The target was a thioredoxin family protein from the Asgard group, with the sequence MSKEITFILAPICPKCVRIKRWLKDLEETNPEIKISRYNIATQFKEIKKFKIKTIPTLIIGDIMLGGWIKEEEFRVALEKL
The binder was a minibinder that began as NNSEVERALREFEEVLRRVLDKMEREGYDEYVIRIIKRQVRDFKRWIRRKRRRGDDEEIEEIARDIIEDLREILNN

Backbone model:
Amino acid sequence: MSKEITFILAPICPKCVRIKRWLKDLEETNPEIKISRYNIATQFKEIKKFKIKTIPTLIIGDIMLGGWIKEEEFRVALEKL
Amino acid sequence: NNSEVERALREFEEVLRRVLDKMEREGYDEYVIRIIKRQVRDFKRWIRRKRRRGDDEEIEEIARDIIEDLREILNN
Repeated sequence: MSKEITFILAPICPKCVRIKRWLKDLEETNPEIKISRYNIATQFKEIKKFKIKTIPTLIIGDIMLGGWIKEEEFRVALEKL
Repeated sequence: NNSEVERALREFEEVLRRVLDKMEREGYDEYVIRIIKRQVRDFKRWIRRKRRRGDDEEIEEIARDIIEDLREILNN
């Protein structure tokens, strides 16, 4: 079963900046995790399928996180991936 | 760091203006433009809260990251 993370973001987004750093660090240490990034300003048509309610949205396996995502929430979701 | 924060925010406004002009010229979806404008309002509110807490270094750091993303839009 492949490990997947989807990150839906926007360009003017303080809430997104920490997540960008977390995911970059994760890619460096866990290359087996497929991370897909969708920026609503440049990839709007591709984002429709996710039916998102808020930005950012972070989908880690079956877990969907949104808004002000705390580092603890991210780490707990990763442990279940 | 107050002067560095002010320079970063001035650059943000300049780059933002260019991005919005580009989006209008290229016929971006109105929904996307509306989202960008809401993000600007939320960012400015976030800045005010951070300044009250004395978090100027975080403001500059976040603004510089955002400016980089905006410039990438201009270059595409």
Both the structures and the binding outcomes described here were computed, and none was measured in the laboratory.

Where p.Glu61Trp/Asp65Phe was made, the binder's predicted affinity fell far below that of the starting design, which served as the first reference. Both positions lie on helix 3. In the reference, Glu61 formed a salt bridge with the target's Arg21, while Asp65 formed one with the target's Lys20 and also rested against Val17. In the variant, Trp61 still lay against Arg21 and Phe65 against Val17, but both salt bridges were gone. The loss of two acidic groups facing two basic residues probably contributed, although the replacements were not separated. The reference was unchanged.

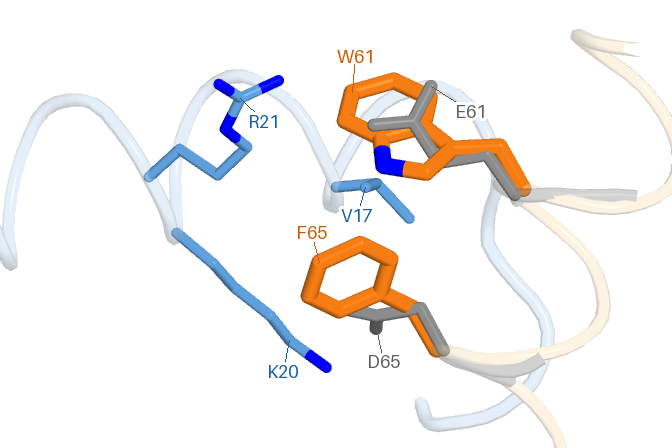
Close-up of p.Glu61Trp/Asp65Phe with the target's Val17, Lys20 and Arg21, showing the old side chains in gray, the new ones in orange and the target's residues in blue. In every panel, a dashed line is a polar contact in that particular model; the text goes by what most predictions agree on, which may be fewer bonds.

The variant p.Leu16Trp was flagged as probably tighter than the reference, by a plain margin. Position 16 is on helix 1, at the edge of the interface. Leu16 made only slight contact with the target's Ile12, and the much larger, aromatic Trp16 was modelled doing no more. The listed contacts therefore do not explain the predicted gain. As this was a single replacement, the gain can at least be assigned to position 16. Trp16 was carried forward in the new reference.

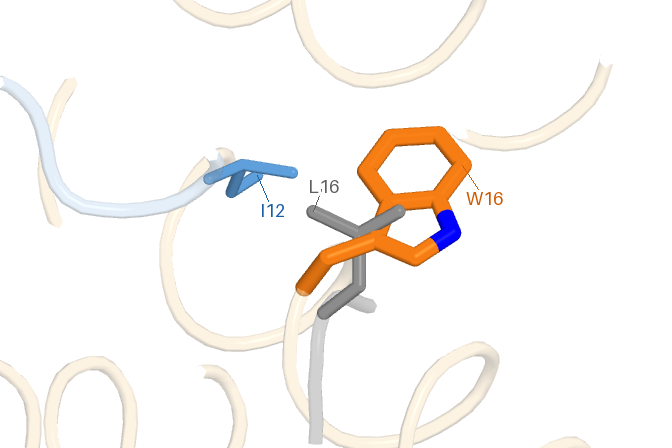
Close-up of p.Leu16Trp beside the target's Ile12.

According to the computation, p.Phe12Asn/Met23Arg appeared to compromise binding severely. Both residues belong to helix 1. Phe12 had packed against the target's Ile12, whereas Asn12 made no lasting contact with the target. Met23 had covered Ala41, and Arg23 instead used its side chain to hydrogen-bond to the backbone of that residue. Elsewhere, Trp16 settled more firmly on Ile12, but the binder's Ile36 lost its contact with Pro11. A small polar side chain is a poor substitute for an aromatic ring against isoleucine, which may account for part of the result; the share due to Arg23 is unknown. The reference, with Trp16, was kept.

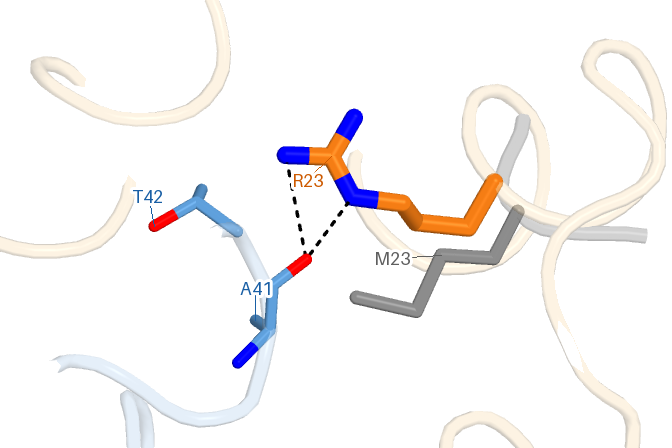
Close-up of p.Met23Arg with the target's Ala41 and Thr42.

Introduced into the binder, p.Gln39Glu/Phe43Leu gave a predicted affinity that was heavily compromised. These residues sit one turn apart on helix 2. In the reference, the side chain of Gln39 hydrogen-bonded to the backbone of the target's Ile12 and also packed on that residue, while Phe43 lay against Ile12 and Pro14. The variant's bound arrangement could not be predicted reliably, so its new contacts cannot be described. Glu39 added a negative charge and Leu43 removed an aromatic ring, but which of these mattered was left open. The reference stood.

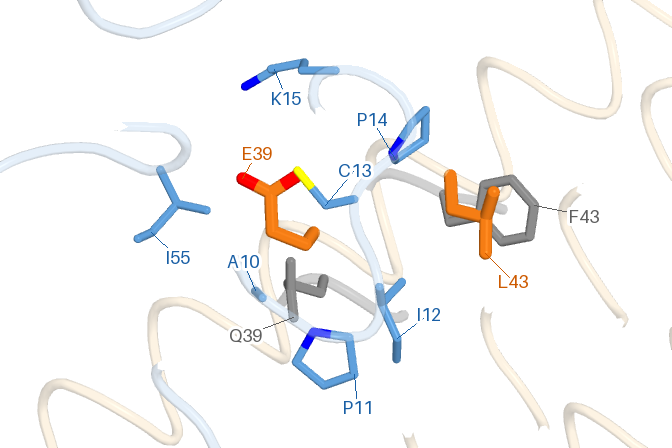
Close-up of p.Gln39Glu/Phe43Leu with the target's Ala10, Pro11, Ile12, Cys13, Pro14, Lys15 and Ile55.

Where p.Tyr28Ile/Phe43Met was made, predicted affinity was essentially preserved. Tyr28, in the loop between helices 1 and 2, had only grazed the target's Ala41, and Ile28 lost even that. On helix 2, Met43 kept the contacts of Phe43 with Ile12 and Pro14. Methionine is also large and nonpolar, which probably allowed it to cover the same two residues. With no predicted advantage, neither replacement was adopted.

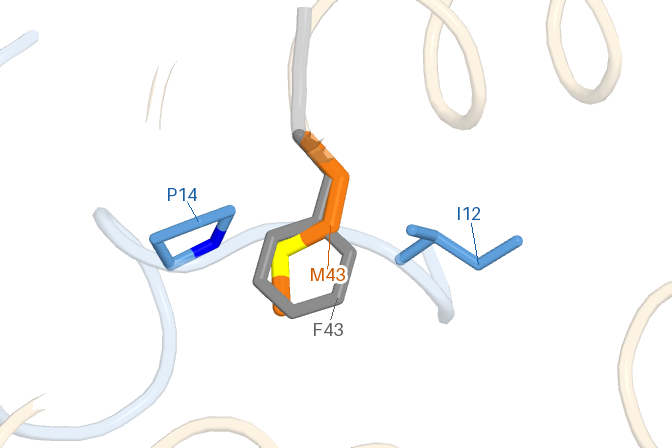
Close-up of p.Phe43Met with the target's Ile12 and Pro14.

The variant p.Val15Ala/Val32Ile/Asp55Leu was flagged as probably looser than the reference, though not drastically so. Val15 on helix 1 and Asp55 in the loop between helices 2 and 3 had no lasting contact with the target, and neither did their replacements. On helix 2, Ile32 packed on the target's Phe44 just as Val32 had. The contacts thus offer no explanation for the predicted loss, and the three replacements cannot be told apart. The reference remained as it was.

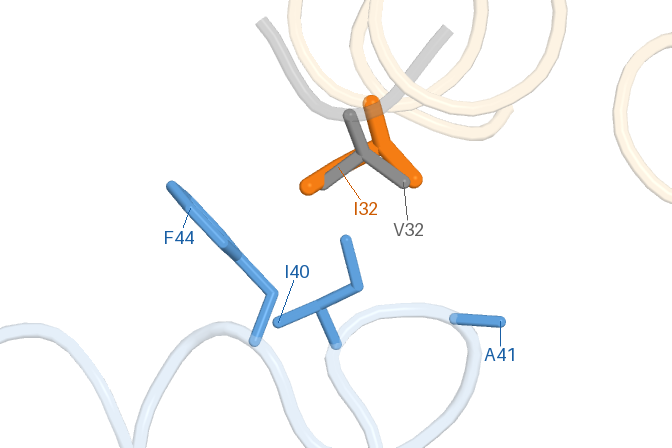
Close-up of p.Val32Ile with the target's Ile40, Ala41 and Phe44.

By the same computation, p.Tyr28Thr/Phe43Trp/Ile66Val appeared to weaken binding greatly. Tyr28 had touched the target's Ala41 lightly, Phe43 had packed on Ile12 and Pro14, and Ile66, on helix 3, had packed on Ile12. No trustworthy bound structure was obtained for the variant, so the fate of these contacts is unknown. The two hydrophobic positions had changed size in opposite directions, one larger and one smaller, which may have disturbed the packing around Ile12. None of the three replacements was retained.

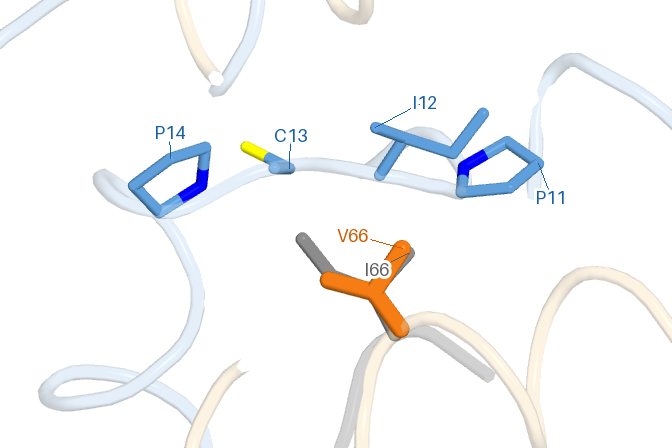
Close-up of p.Ile66Val with the target's Pro11, Ile12, Cys13 and Pro14.

Introduced into the binder, p.Phe12Leu gave a predicted affinity that was badly compromised. This single replacement on helix 1 isolated the role of the aromatic ring. Phe12 had packed on the target's Ile12, while Leu12, although still hydrophobic, made no steady contact. Trp16 moved into firmer contact with Ile12, evidently without making up the difference. The smaller side chain probably left too little surface against the target. Phe12 was therefore kept in the reference.

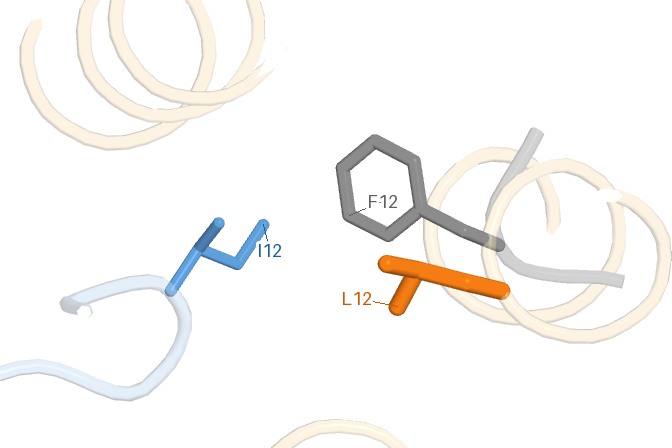
Close-up of p.Phe12Leu beside the target's Ile12.

Where p.Gln39Tyr/Phe43Trp was made, predicted affinity dropped by a large margin. Both helix 2 positions received larger aromatic side chains. The reference had used Gln39 for a hydrogen bond to the backbone of the target's Ile12 and for packing on that residue, and Phe43 for packing on Ile12 and Pro14. The variant's placement on the target was too uncertain to show what replaced these contacts. Added bulk at two neighboring positions may have been hard to accommodate, but the pair was not separated. The reference did not change.

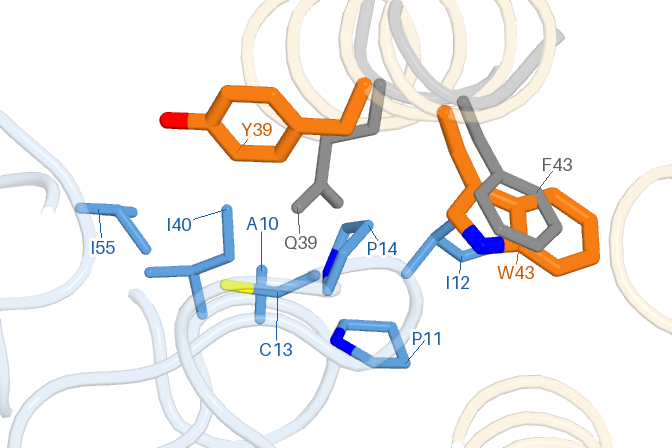
Close-up of p.Gln39Tyr/Phe43Trp with the target's Ala10, Pro11, Ile12, Cys13, Pro14, Ile40 and Ile55.

The variant p.Val32Pro/Gln39Asp/Asp69Thr was flagged as probably indistinguishable from the reference. On helix 2, Pro32 kept the contact of Val32 with the target's Phe44 and added one with Ala41. Asp39 gave up the hydrogen bond of Gln39 but still packed on Ile12. On helix 3, Thr69 exchanged the salt bridge of Asp69 with Lys20 for a hydrogen bond to that lysine and packing on Pro11. Tyr28 gained contacts with Ala41 and Thr42, and Ile36 one with Ile12, while Ile35 lost Ile40. These gains and losses may have offset one another. The reference was retained.

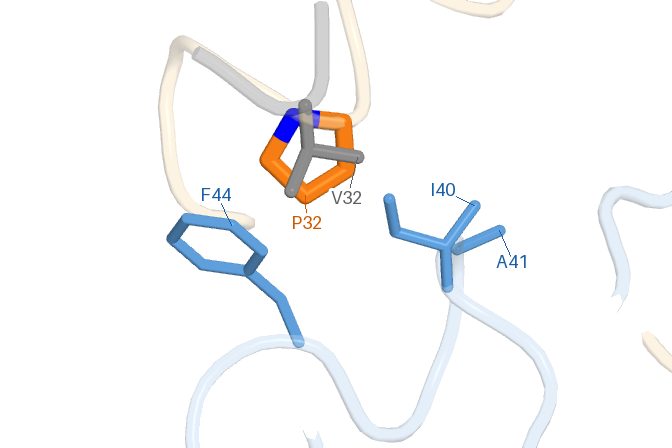
Close-up of p.Val32Pro with the target's Ile40, Ala41 and Phe44.

According to the computation, p.Tyr28Met appeared to be neutral. In the loop between helices 1 and 2, Met28 touched the target's Ala41 as lightly as Tyr28 had. With so little contact before or after, a small effect is unsurprising. Tyr28 stayed in the reference.

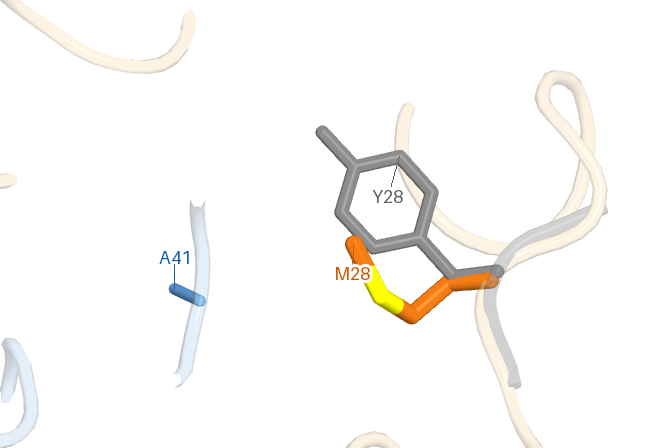
Close-up of p.Tyr28Met beside the target's Ala41.

Introduced into the binder, p.Asp29Val/Tyr31Leu/Asp69Gln gave a predicted affinity that was plainly compromised. Asp29, in the loop before helix 2, had packed on the target's Phe44, but Val29 made no lasting contact. Leu31, at the start of helix 2, still packed on Phe44, as Tyr31 had. On helix 3, Gln69 rested on Pro11 but lost the salt bridge of Asp69 with Lys20. The uncharged glutamine could not maintain that charge pairing, a plausible part of the loss, though the contributions remain mixed. The reference was left alone.

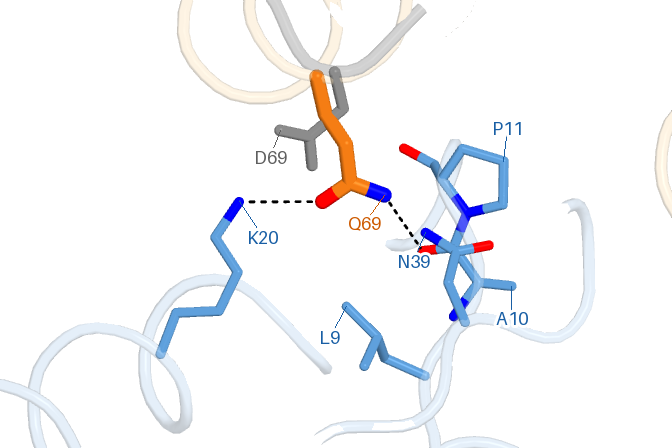
Close-up of p.Asp69Gln with the target's Leu9, Ala10, Pro11, Lys20 and Asn39.

Where p.Gln39Trp was made, predicted affinity fell steeply. Only helix 2 position 39 had changed, so the loss can be assigned to it. Gln39 had hydrogen-bonded through its side chain to the backbone of the target's Ile12 and packed on the same residue. No dependable bound structure emerged for Trp39. Its bulk, much greater than that of glutamine, was probably difficult to fit at this position. Gln39 was kept.

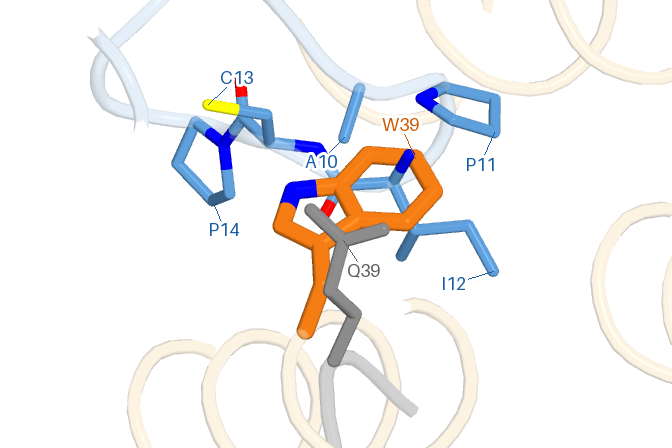
Close-up of p.Gln39Trp, laid onto the earlier design's pose, with the target's Ala10, Pro11, Ile12, Cys13 and Pro14.

The variant p.Tyr31Trp/Gln39Met/Asp65Gln was flagged as probably much looser than the reference. Trp31 still packed on the target's Phe44. Met39, however, left Ile12 for Ala10 and Cys13 and lost the hydrogen bond made by Gln39, while Gln65 kept Val17 but not the salt bridge with Lys20. Trp16 gained Ile12 and Ile36 gained Ala41, whereas Leu70 lost Pro11. The loss of polar and charged contacts probably outweighed the new packing. The reference was unaltered.

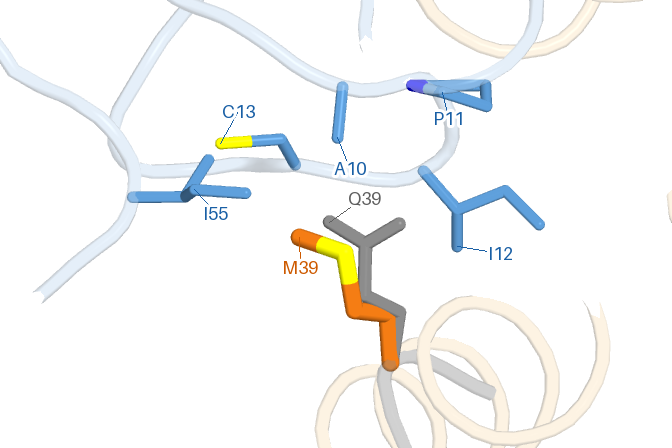
Close-up of p.Gln39Met with the target's Ala10, Pro11, Ile12, Cys13 and Ile55.

According to the computation, p.Ile35Met/Asp65Ser appeared to improve binding plainly. On helix 2, Met35 kept the contact of Ile35 with the target's Ile40 and extended to Ala41. On helix 3, Ser65 still packed on Val17 and replaced the salt bridge of Asp65 with a hydrogen bond to Lys20. Leu70 lost its contact with Pro11. The longer, nonpolar methionine suits this hydrophobic patch, but the share owed to each replacement is unknown. Met35 and Ser65 joined Trp16 in the new reference.

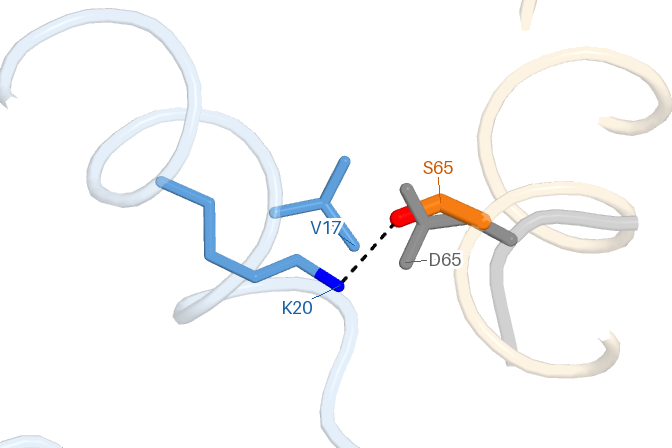
Close-up of p.Asp65Ser with the target's Val17 and Lys20.

Introduced into the binder, p.Tyr31Trp/Val32Met/Ile66Leu gave a predicted affinity that was severely compromised. On helix 2, Trp31 lost the contact of Tyr31 with the target's Phe44, and Met32 exchanged Phe44 for Ile40 while keeping Ala41. On helix 3, Leu66 kept Pro14 but replaced Ile12 with Cys13. Met35 also lost Ala41, Gln39 its hydrogen bond to the backbone of Ile12, and Phe43 its packing on Ile12. The reduced cover over Phe44 and Ile12, both hydrophobic, probably explains much of the decline. The reference persisted.

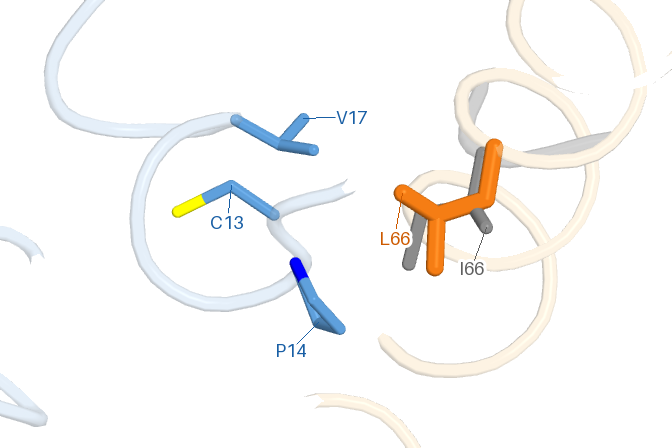
Close-up of p.Ile66Leu, with the old binder laid onto the new pose, and the target's Cys13, Pro14 and Val17.

Where p.Gln39Ile/Ile66Val was made, predicted affinity declined sharply. Ile39 packed on the target's Ile12 and Pro14 but lacked the hydrogen bond of Gln39. Val66, on helix 3, kept Pro14 and lost Ile12, and Trp46, further along helix 2, lost Pro14. A nonpolar side chain at position 39 could not replace the polar interaction, and the shorter valine probably reached less of the target. The two effects were not isolated, and the reference was kept.

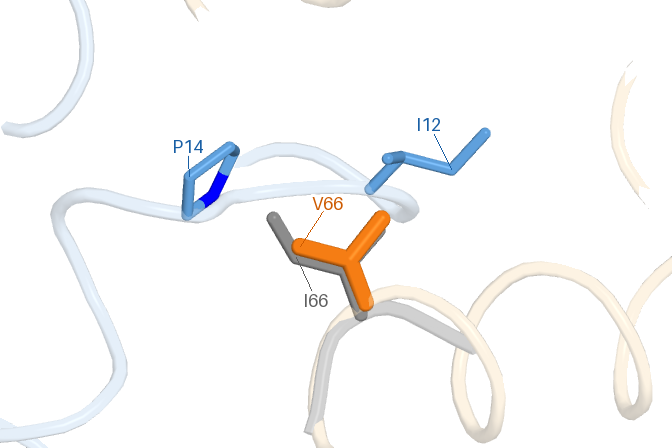
Close-up of p.Ile66Val, with the old binder laid onto the new pose, and the target's Ile12 and Pro14.

The variant p.Tyr28Phe/Met35Val/Phe43Leu was flagged as probably far looser than the reference. Phe28 still brushed the target's Ala41 but no longer Thr42. Val35 made only slight contact with Ile40 and lost Ala41, both of which Met35 had covered. Leu43 kept Ile12 and Pro14. Trp46 gained the target's Trp68, and Ile73 lost Thr42. The shorter side chain at position 35 is one likely contributor, but the group was not dissected. The reference, including Met35, remained in place.

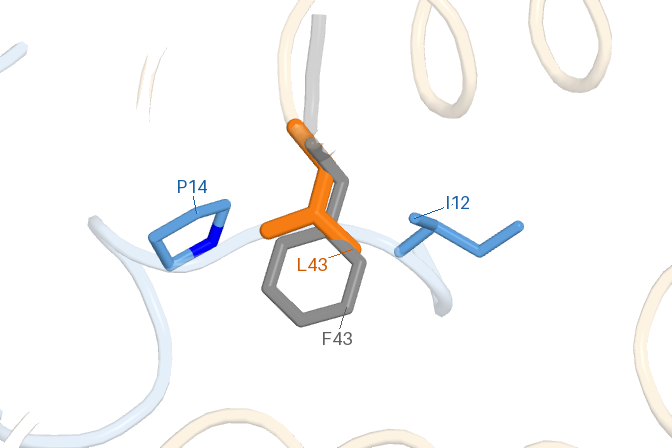
Close-up of p.Phe43Leu with the target's Ile12 and Pro14.

According to the computation, p.Asp29Pro/Gln39Asp/Asp69Thr appeared to strengthen binding plainly. Pro29, in the loop, kept the contact of Asp29 with the target's Phe44. Asp39 packed on Ile12 without the hydrogen bond of Gln39. Thr69 gave up the salt bridge with Lys20 but hydrogen-bonded to that lysine and packed on Pro11. Ser65 added a hydrogen bond from its backbone to Lys20, and Glu68 a salt bridge with it, while Tyr31 lost Phe44 and Ile36 lost Pro11. The new salt bridge probably compensated for the one lost at position 69, although no single replacement can be credited. All three were carried forward.

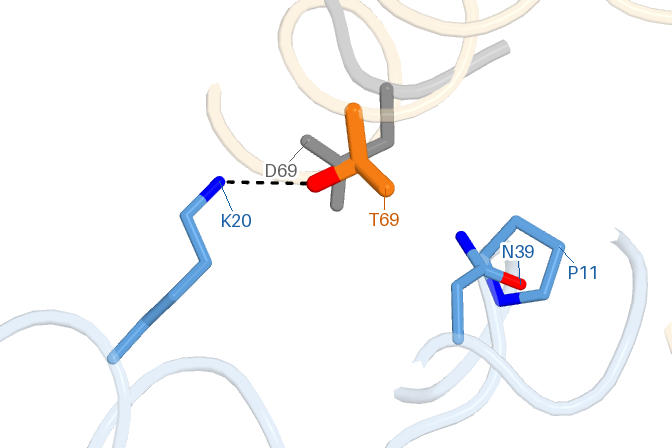
Close-up of p.Asp69Thr with the target's Pro11, Lys20 and Asn39.

This last variant was the best design overall, carrying p.Leu16Trp/Asp29Pro/Ile35Met/Gln39Asp/Asp65Ser/Asp69Thr relative to the start. Its predicted binding was far stronger than that of the starting design, and its interface was modelled with confidence.
The final sequence was NNSEVERALREFEEVWRRVLDKMEREGYPEYVIRMIKRDVRDFKRWIRRKRRRGDDEEIEEIARSIIETLREILNN

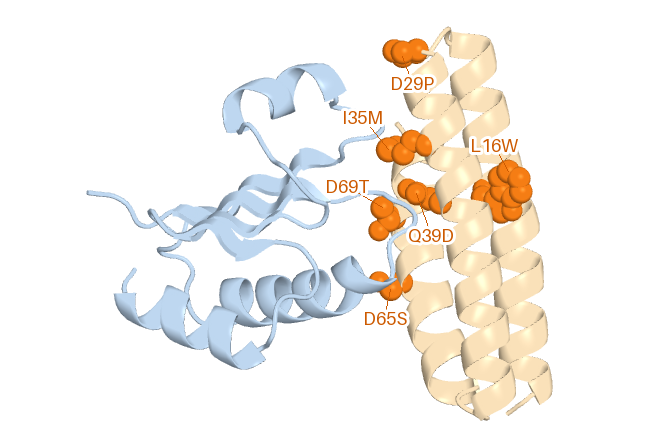
The whole final complex, with the target in pale blue, the binder in pale orange and the side chains that differ from the start as orange spheres.

Taken together, the predictions favor a binder that covers a hydrophobic surface on this target and answers the basic residues beside it. Phe12 was the clearest requirement: leucine alone was predicted to be far worse, so an aromatic side chain is favored against the target's Ile12. Tryptophan at position 16 was favored on its own, for reasons the contacts did not reveal. At position 43, a large nonpolar side chain appears suitable. Methionine was tolerated there, while leucine and tryptophan appeared only in groups that fared badly. Ile66 is best left alone, with the caution that valine and leucine were never tested singly.

Near the target's Ile40, Ala41 and Phe44, methionine at position 35 and proline at position 29 occurred in improved groups, and position 28 tolerated methionine. Position 39 favors a compact polar residue. Aspartate was accepted in two groups, tryptophan alone was strongly disfavored, and the tyrosine, methionine, isoleucine and glutamate variants all fared badly in company. Facing Lys20 and Arg21, the predictions favor keeping Glu61 and supplying Lys20 with polar or acidic partners, such as Ser65, Glu68 and Thr69. The salt bridges of Asp65 and Asp69 proved replaceable in that setting, but bulky aromatic residues at positions 61 and 65 are best avoided.